Interviewer: A tryptophan on a helix stands out in this site on our target, an integrase from Gammaproteobacteria. The binder is a nanobody, numbered sequentially along its chain.

Target: MEQWVRERVDTYLRHGGKTSRRAMVKRLIAILLDIRQYEPGVRQPPQIGRAHIHRYWARQSQLADRTRQDHWYALCLLWALLERPGEPPKPPLV

Starting binder: QVQLQESGGGLVQPGGSLRLSCTASESYFMILYMGWYRQISGKERELVARIGLVTGRTDYSDSVKGRFTITRDNTKNTVYLQMNSLKRGDTAVYYCNAYVVARFSTEEIWGQGTQVTVSS

Here is the predicted structure of the unmutated complex.
């Protein structure tokens, strides 16, 4: 998980250099580790599908709106790294 | 909110060169793509060049490949379009475009447009 992300975000971090970009990468790694822990078929990020993200949101139902937004931003980074069209599943409304 | 500031453009002879730039305001937003579309008079807006700000992947329309180059400076959310070997058919209004992550949505943002005229 972490290695896969770090190999692919070097250009993003190098050109950005900002604290918020580093924090977003760290948040994405934490999300990916959570998904791997709870999803038996997930070993690497390309194996993550929309159903895995929906179940991730169910495990995170207690998060405040601002925090859920930050997690969704990290998932948008994941979608960009995977070169997937569209956007990741949004959290359910609270 | 993300705003786009465009610069460059103008009048040039065939075979000449121009460089466009487009800067998105800094924010904690993520910008997924930046690039240019153009609108030739009487036609629909068409992609010219686009660059991914996460991966660096570039896309060009076939009509500009080998002549136009898009580059980025992610430290300032700025992209540049180097336009070489310009032709009369490149005359159009060029619109900077960005695809951004907003509150629980992705949004497409457009600049005001920059006229490029290729004429002798």
């Amino acid at each position: 998980m972490e290695q896969w992300v770090r190999e692919r975000v070097d250009t993003y971090l190098r050109h950005g250099g900002k604290t918020s970009r580093r924090a977003m990468v760290k948040r994405l790694i934490a999300i990916l580790l959570d998904i791997r822990q709870y999803e038996p078929g997930v070993r690497q990020p390309p194996q993550i599908g929309r159903a895995h993200i929906h179940r991730y949101w169910a495990r995170q139902s207690q998060l405040a709106d601002r925090t859920r937004q930050d997690h969704w931003y990290a998932l948008c980074l994941l979608w960009a790294l995977l070169e997937r069209p569209g956007e990741p599943p949004k959290p359910p409304l609270v | 909110q993300v705003q786009l500031q465009e610069s460059g453009g103008g009048l040039v002879q065939p075979g000449g060169s121009l460089r466009l730039s487009c800067t998105a305001s800094e924010s904690y937003f993520m910008i997924l793509y930046m690039g240019w579309y153009r609108q030739i008079s009487g036609k629909e807006r068409e992609l010219v060049a686009r660059i991914g700000l996460v991966t660096g992947r570039t896309d060009y329309s076939d009509s500009v490949k080998g002549r136009f180059t898009i580059t980025r400076d992610n430290t300032k959310n700025t992209v540049y379009l180097q336009m070489n070997s310009l032709k009369r058919g490149d005359t159009a209004v060029y619109y900077c475009n960005a695809y951004v992550v907003a509150r629980f949505s992705t949004e497409e943002i457009w600049g005001q447009g920059t006229q490029v005229t290729v004429s002798s």

What are the outcomes based on?

Designer: Structures and effects alike are computed predictions, not measurements. Each trial mutates the baseline, meaning the best binder so far, and is compared with it.

Interviewer: Take Y28F+F104G. Binder Y28 has no steady contact, while F104, in CDR3, rests against target R68, Q69, W72 and P91 and makes a backbone hydrogen bond to K90. Is predicted binding worse or better?

Designer: Worse, with no reliable placement on the target. Glycine removes the ring and loosens the loop, which plausibly costs packing.

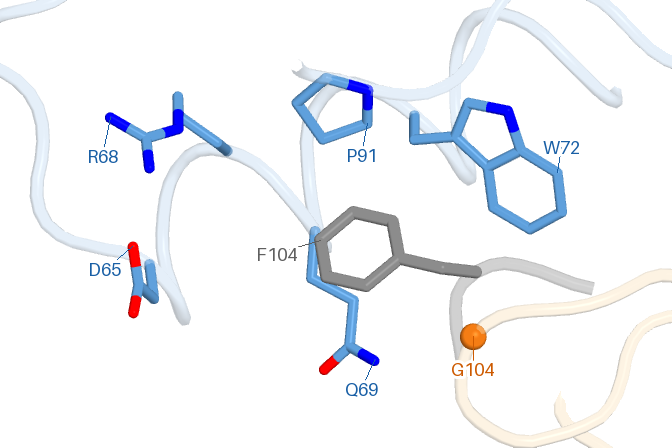
F104G beside target D65, R68, Q69, W72 and P91, with old side chains gray, new ones orange and target residues blue. Dashes in these pictures mark polar contacts in a single prediction; the text follows the consensus of the predictions, so the two can differ.

Interviewer: In CDR1, M30 lies against target C76 and L77. In CDR3, A102 grazes target W72 and Y73, and T106 hydrogen-bonds to target E87 through backbone and side chain. How does M30F+A102I+T106N alter the interaction?

Designer: The predicted interaction is diminished, and the pose is uncertain. Larger side chains may crowd the helix.

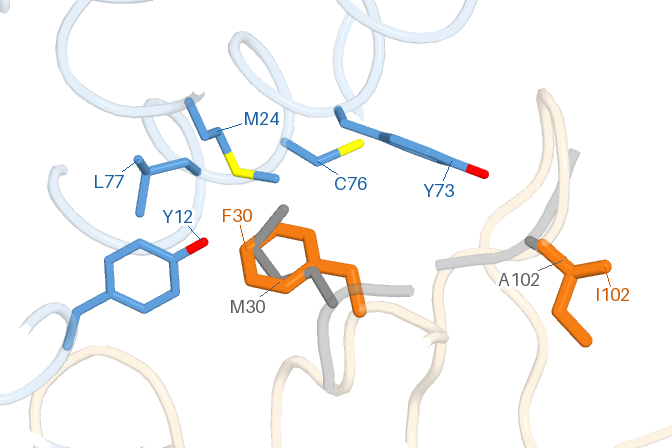
M30F+A102I near target Y12, M24, Y73, C76 and L77.

Interviewer: Binder R103 forms a salt bridge with target D65 and touches Q69; binder S105 brushes target W72 and E87. Which way, if any, would R103P+S105D move binding?

Designer: Downward, in the prediction, with no dependable pose. Proline cannot keep the salt bridge, and aspartate may repel target E87.

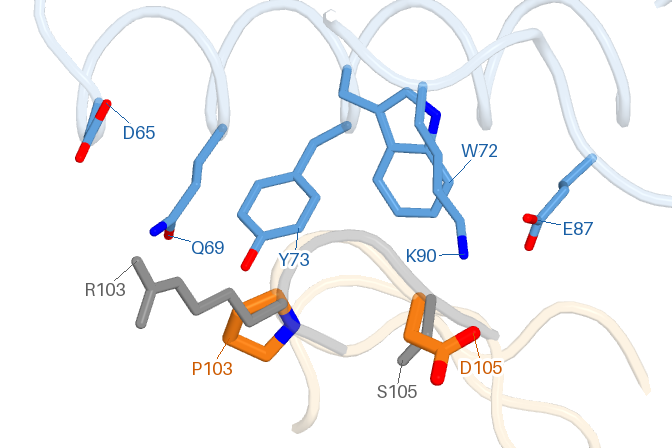
R103P+S105D with target D65, Q69, W72, Y73, E87 and K90.

Interviewer: M30I+S105F+T106N changes the methionine against target C76 and L77, the lightly touching serine, and the threonine bonded to target E87. Should we expect improvement?

Designer: No, expect a decline. No clear pose emerges, so contacts cannot say which mutation is responsible.

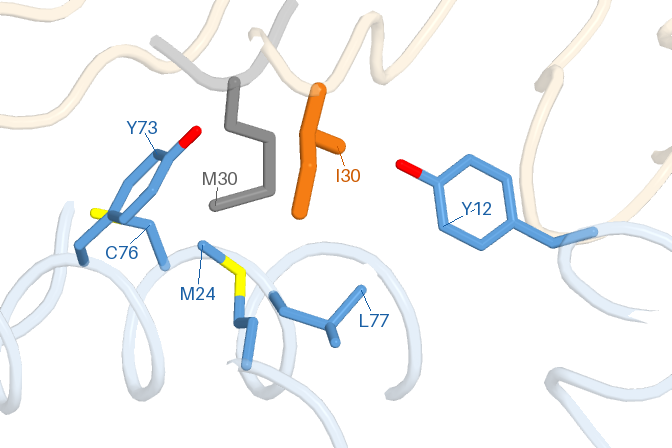
M30I near target Y12, M24, Y73, C76 and L77.

Interviewer: In CDR2, T55 skims target A80 and E83, while binder F104 sits against target W72 and P91. Is binding worse or better with T55K+F104Y?

Designer: It is predicted to be worse, and placement is unresolved. The added hydroxyl or the long lysine might fit poorly.

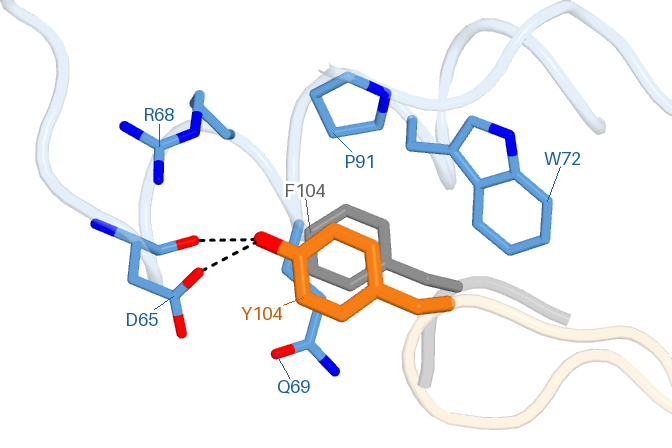
F104Y among target D65, R68, Q69, W72 and P91.

Interviewer: T55R+R57H+F104W changes those same positions plus binder R57, which forms a salt bridge with target E83. What happens to the interaction?

Designer: It is predicted to stay about the same, so the baseline stands. Binder R55 takes over the salt bridge and bonds to target L81's backbone, but approaches the like-charged target R8. Binder W104 keeps the phenylalanine's contacts. Gains and losses may cancel.

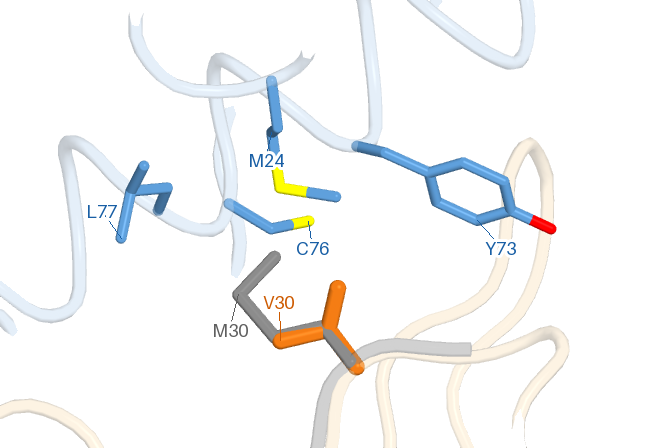
M30V, from the set below, laid onto the earlier design's pose near target M24, Y73, C76 and L77.

Interviewer: One trial comes just before that tryptophan set: M30V+V54S+R103M. Binder V54 nestles among target Y12, L77, A80 and L81, binder M30 meets target C76 and L77, and binder R103 pairs with target D65. Where does binding move?

Designer: Predicted binding moves downward, without a trustworthy pose. Polar serine probably suits that hydrophobic patch poorly, though the salt bridge is also removed.

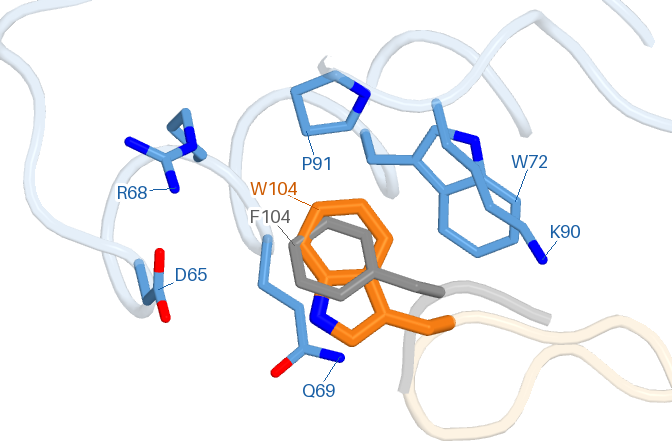
F104W, from T55R+R57H+F104W, among target D65, R68, Q69, W72, K90 and P91.

Interviewer: A102I+T106K replaces the alanine grazing target W72 and Y73 and the threonine bonded to target E87. Should the binder improve?

Designer: No, a decline is expected, with the pose undetermined. Lysine could attract the glutamate, but may lose threonine's short-range bonding geometry, and isoleucine may crowd the rings.

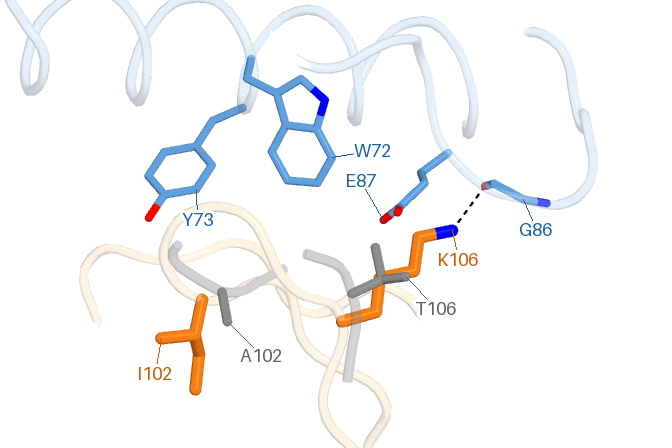
A102I+T106K beside target W72, Y73, G86 and E87.

Interviewer: Binder F29 brushes target Y73, binder R57 pairs with target E83, and binder E108 has no steady partner. Is binding worse or better with F29S+R57S+E108D?

Designer: Better, as modelled, and this becomes the baseline. Binder S57 hydrogen-bonds to target E83, while the other new residues make no lasting contact. Binder A102 and S105 gain backbone hydrogen bonds to target W72, and binder F104 reaches target D65, suggesting that CDR3 settles differently.

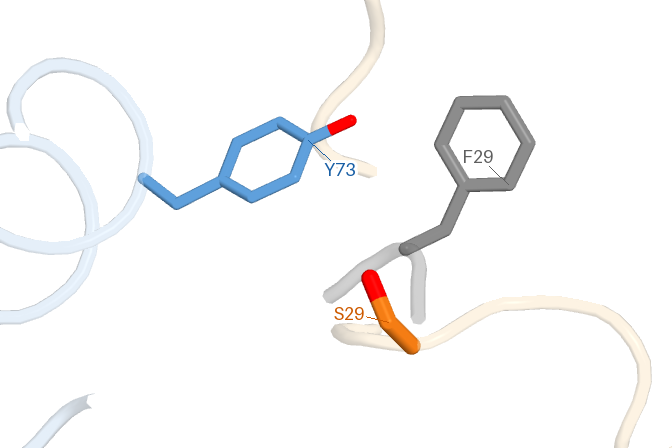
F29S beside target Y73.

Interviewer: R103Q+F104I+S105H changes the salt bridge to target D65, the ring against target W72 and P91, and the serine now bonded to that tryptophan. How does the interaction respond?

Designer: It is greatly diminished in the prediction. Binder Q103 and I104 make only backbone hydrogen bonds, and H105 hardly reaches the target. Losing the packing, the salt bridge and the bonds to target W72 probably adds up.

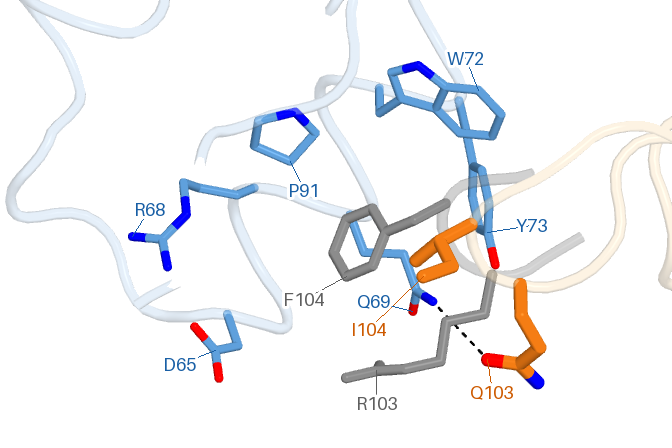
R103Q+F104I with target D65, R68, Q69, W72, Y73 and P91.

Interviewer: Binder V101 leans on target Y73 and C76; binder A102 and S105 bond to target W72. In what direction would V101F+A102M+S105H move binding?

Designer: Sharply downward, by prediction, with no convincing pose. All the replacements are larger, and this stretch may lack room.

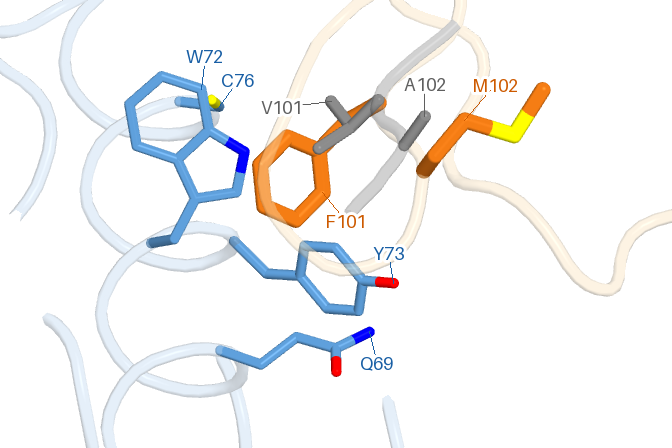
V101F+A102M laid onto the earlier design's pose, with target Q69, W72, Y73 and C76.

Interviewer: Binder S57 bonds to target E83, binder Y99 skims target G86 and E87, and binder T106 holds that glutamate. Should we expect improvement from S57R+Y99R+T106V?

Designer: No, expect a decline. The salt bridge to target E83 returns, but binder R99 finds no partner. Valine keeps the backbone bond and packing at target E87 yet lacks threonine's hydroxyl, a possible cost.

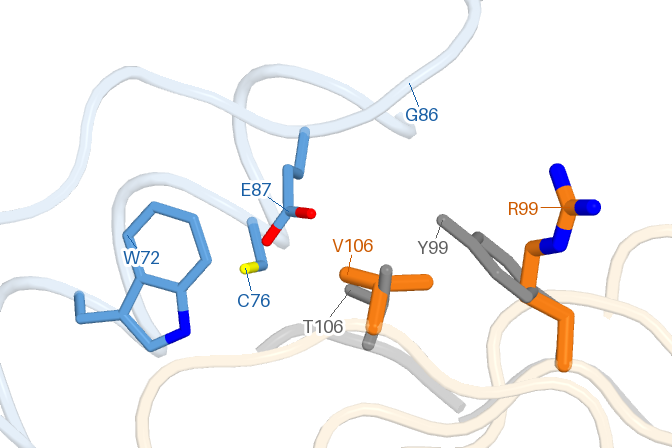
Y99R+T106V near target W72, C76, G86 and E87.

Interviewer: F104M+T106V replaces the ring against target W72 and P91 and the hydroxyl bonded to target E87. Worse or better?

Designer: Predicted binding is far worse. With no reliable pose, the contacts offer no explanation, though altering both CDR3 anchors together may unsettle the loop.

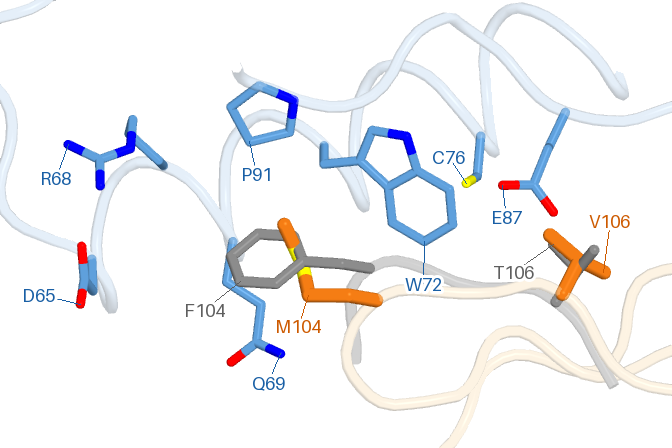
F104M+T106V with target D65, R68, Q69, W72, C76, E87 and P91.

Interviewer: G52N+F104M replaces that same ring and a CDR2 glycine with no steady contact. How does it alter the interaction?

Designer: The predicted interaction is greatly enhanced, giving a new baseline. Binder N52 hydrogen-bonds to target A80's backbone. Binder M104 fits against target Q69, W72, K90 and P91, keeping its backbone bond, although the salt bridge to target D65 and the hydrogen bonds to W72 disappear. Methionine apparently works in this company, perhaps because asparagine adds an anchor and binder T106 remains. Neither mutation is tested alone.

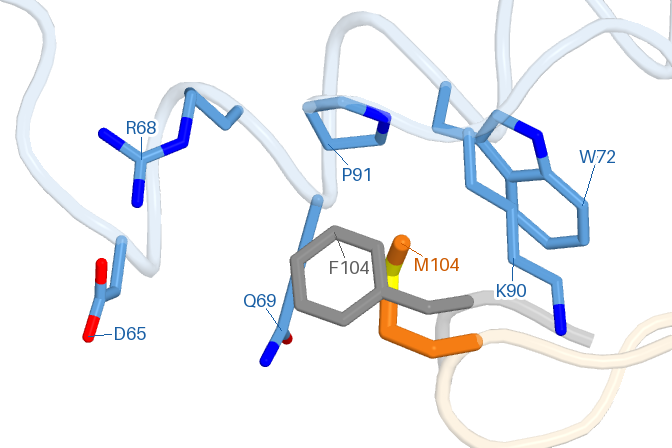
F104M among target D65, R68, Q69, W72, K90 and P91.

Interviewer: Binder Y28 has no stable contact, binder A102 grazes target W72 and Y73, and binder T106 holds target E87. Which way would Y28F+A102E+T106V move binding?

Designer: Downward, as computed. Binder F28 and E102 find no partners, and V106 touches target E87 without hydrogen bonding, which may explain the loss.

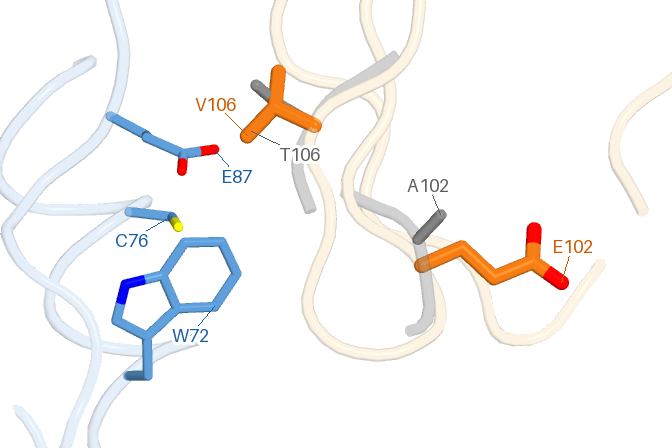
A102E+T106V near target W72, C76 and E87.

Interviewer: Y28F+S57R changes that unengaged tyrosine and the serine bonded to target E83. Should the binder improve?

Designer: No, expect no meaningful change, and the baseline stays. Binder R57 only brushes target E83, while new backbone bonds to target Y12 and G86 may offset packing lost elsewhere.

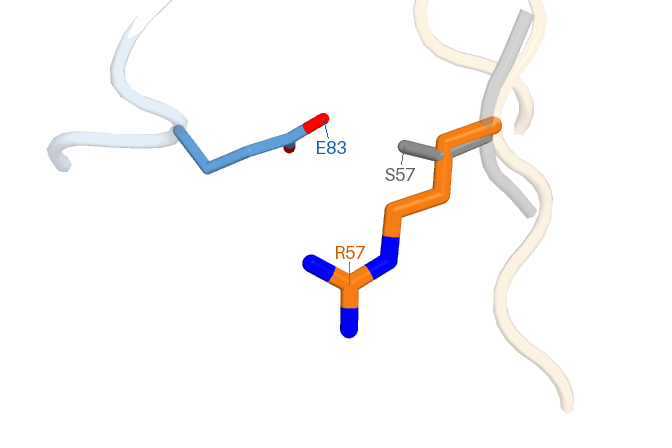
S57R beside target E83.

Interviewer: Binder M30 now rests on target Y73, and binder L53 lightly touches target T11 and Y12. Is binding worse or better with M30Y+L53Q?

Designer: Worse, in the prediction. Binder Y30 still meets target Y73, and binder Q53 has no steady contact. Such small differences don't clearly explain it.

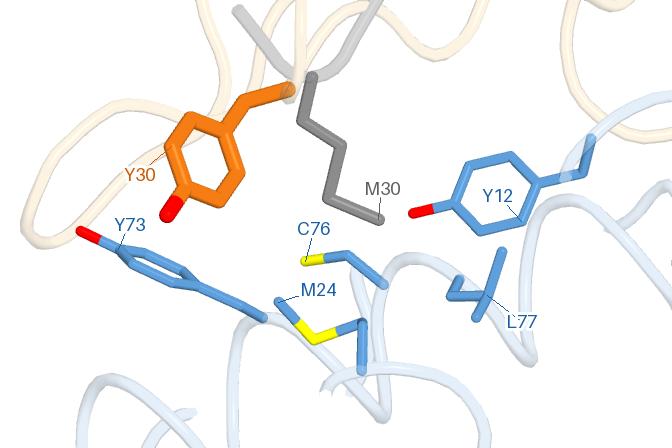
M30Y near target Y12, M24, Y73, C76 and L77.

Interviewer: Binder S27 has no steady partner, binder N52 bonds to target A80, and binder M104 lies among target Q69, W72, K90 and P91. What does S27Q+N52V+M104S do to the interaction?

Designer: The modelled interaction is greatly diminished. Binder Q27 stays unengaged, V52 loses the hydrogen bond, and S104 keeps only its backbone bond to target K90. The missing bond and packing could both contribute.

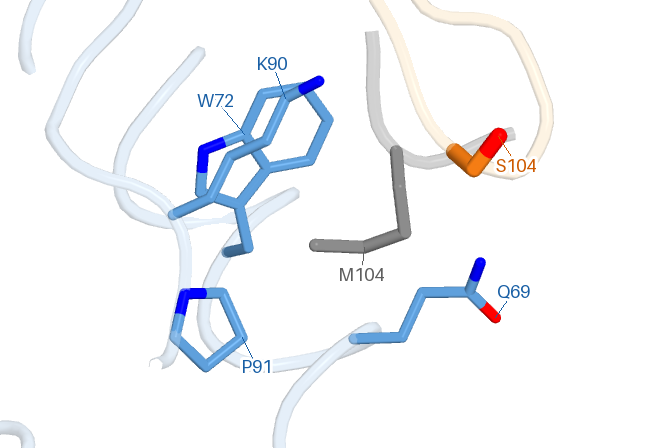
M104S among target Q69, W72, K90 and P91.

Interviewer: Which design is best overall?

Designer: The one carrying F29S+R57S+E108D and G52N+F104M. It is predicted to bind far better than the start, with moderate confidence in its interface.

Final binder: QVQLQESGGGLVQPGGSLRLSCTASESYSMILYMGWYRQISGKERELVARINLVTGSTDYSDSVKGRFTITRDNTKNTVYLQMNSLKRGDTAVYYCNAYVVARMSTEDIWGQGTQVTVSS

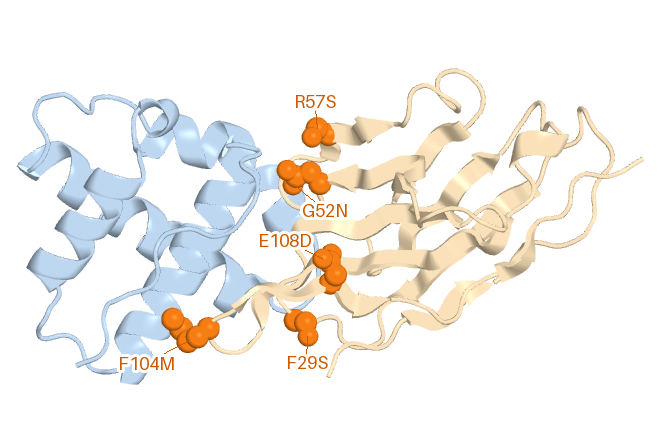
The final complex, with the target pale blue, the binder pale orange and side chains that differ from the start as orange spheres.

Interviewer: What does this target want from a binder?

Designer: The predictions favor hydrophobic packing flanked by short hydrogen bonds. In CDR2, that means V54 against target Y12, L77, A80 and L81, with binder N52 bonding to target A80's backbone. Binder position 57, near target E83, accepts serine or arginine.

In CDR3, they favor compact V101 and A102 beside target W72 and Y73, a sizeable nonpolar side chain such as methionine or phenylalanine at binder position 104, and binder T106 with its hydroxyl on target E87.

They disfavor tiny residues at binder position 104, added bulk at 101, 102 and 105, and replacing binder M30 or T106. Because every trial combines mutations, each of these preferences is an inference.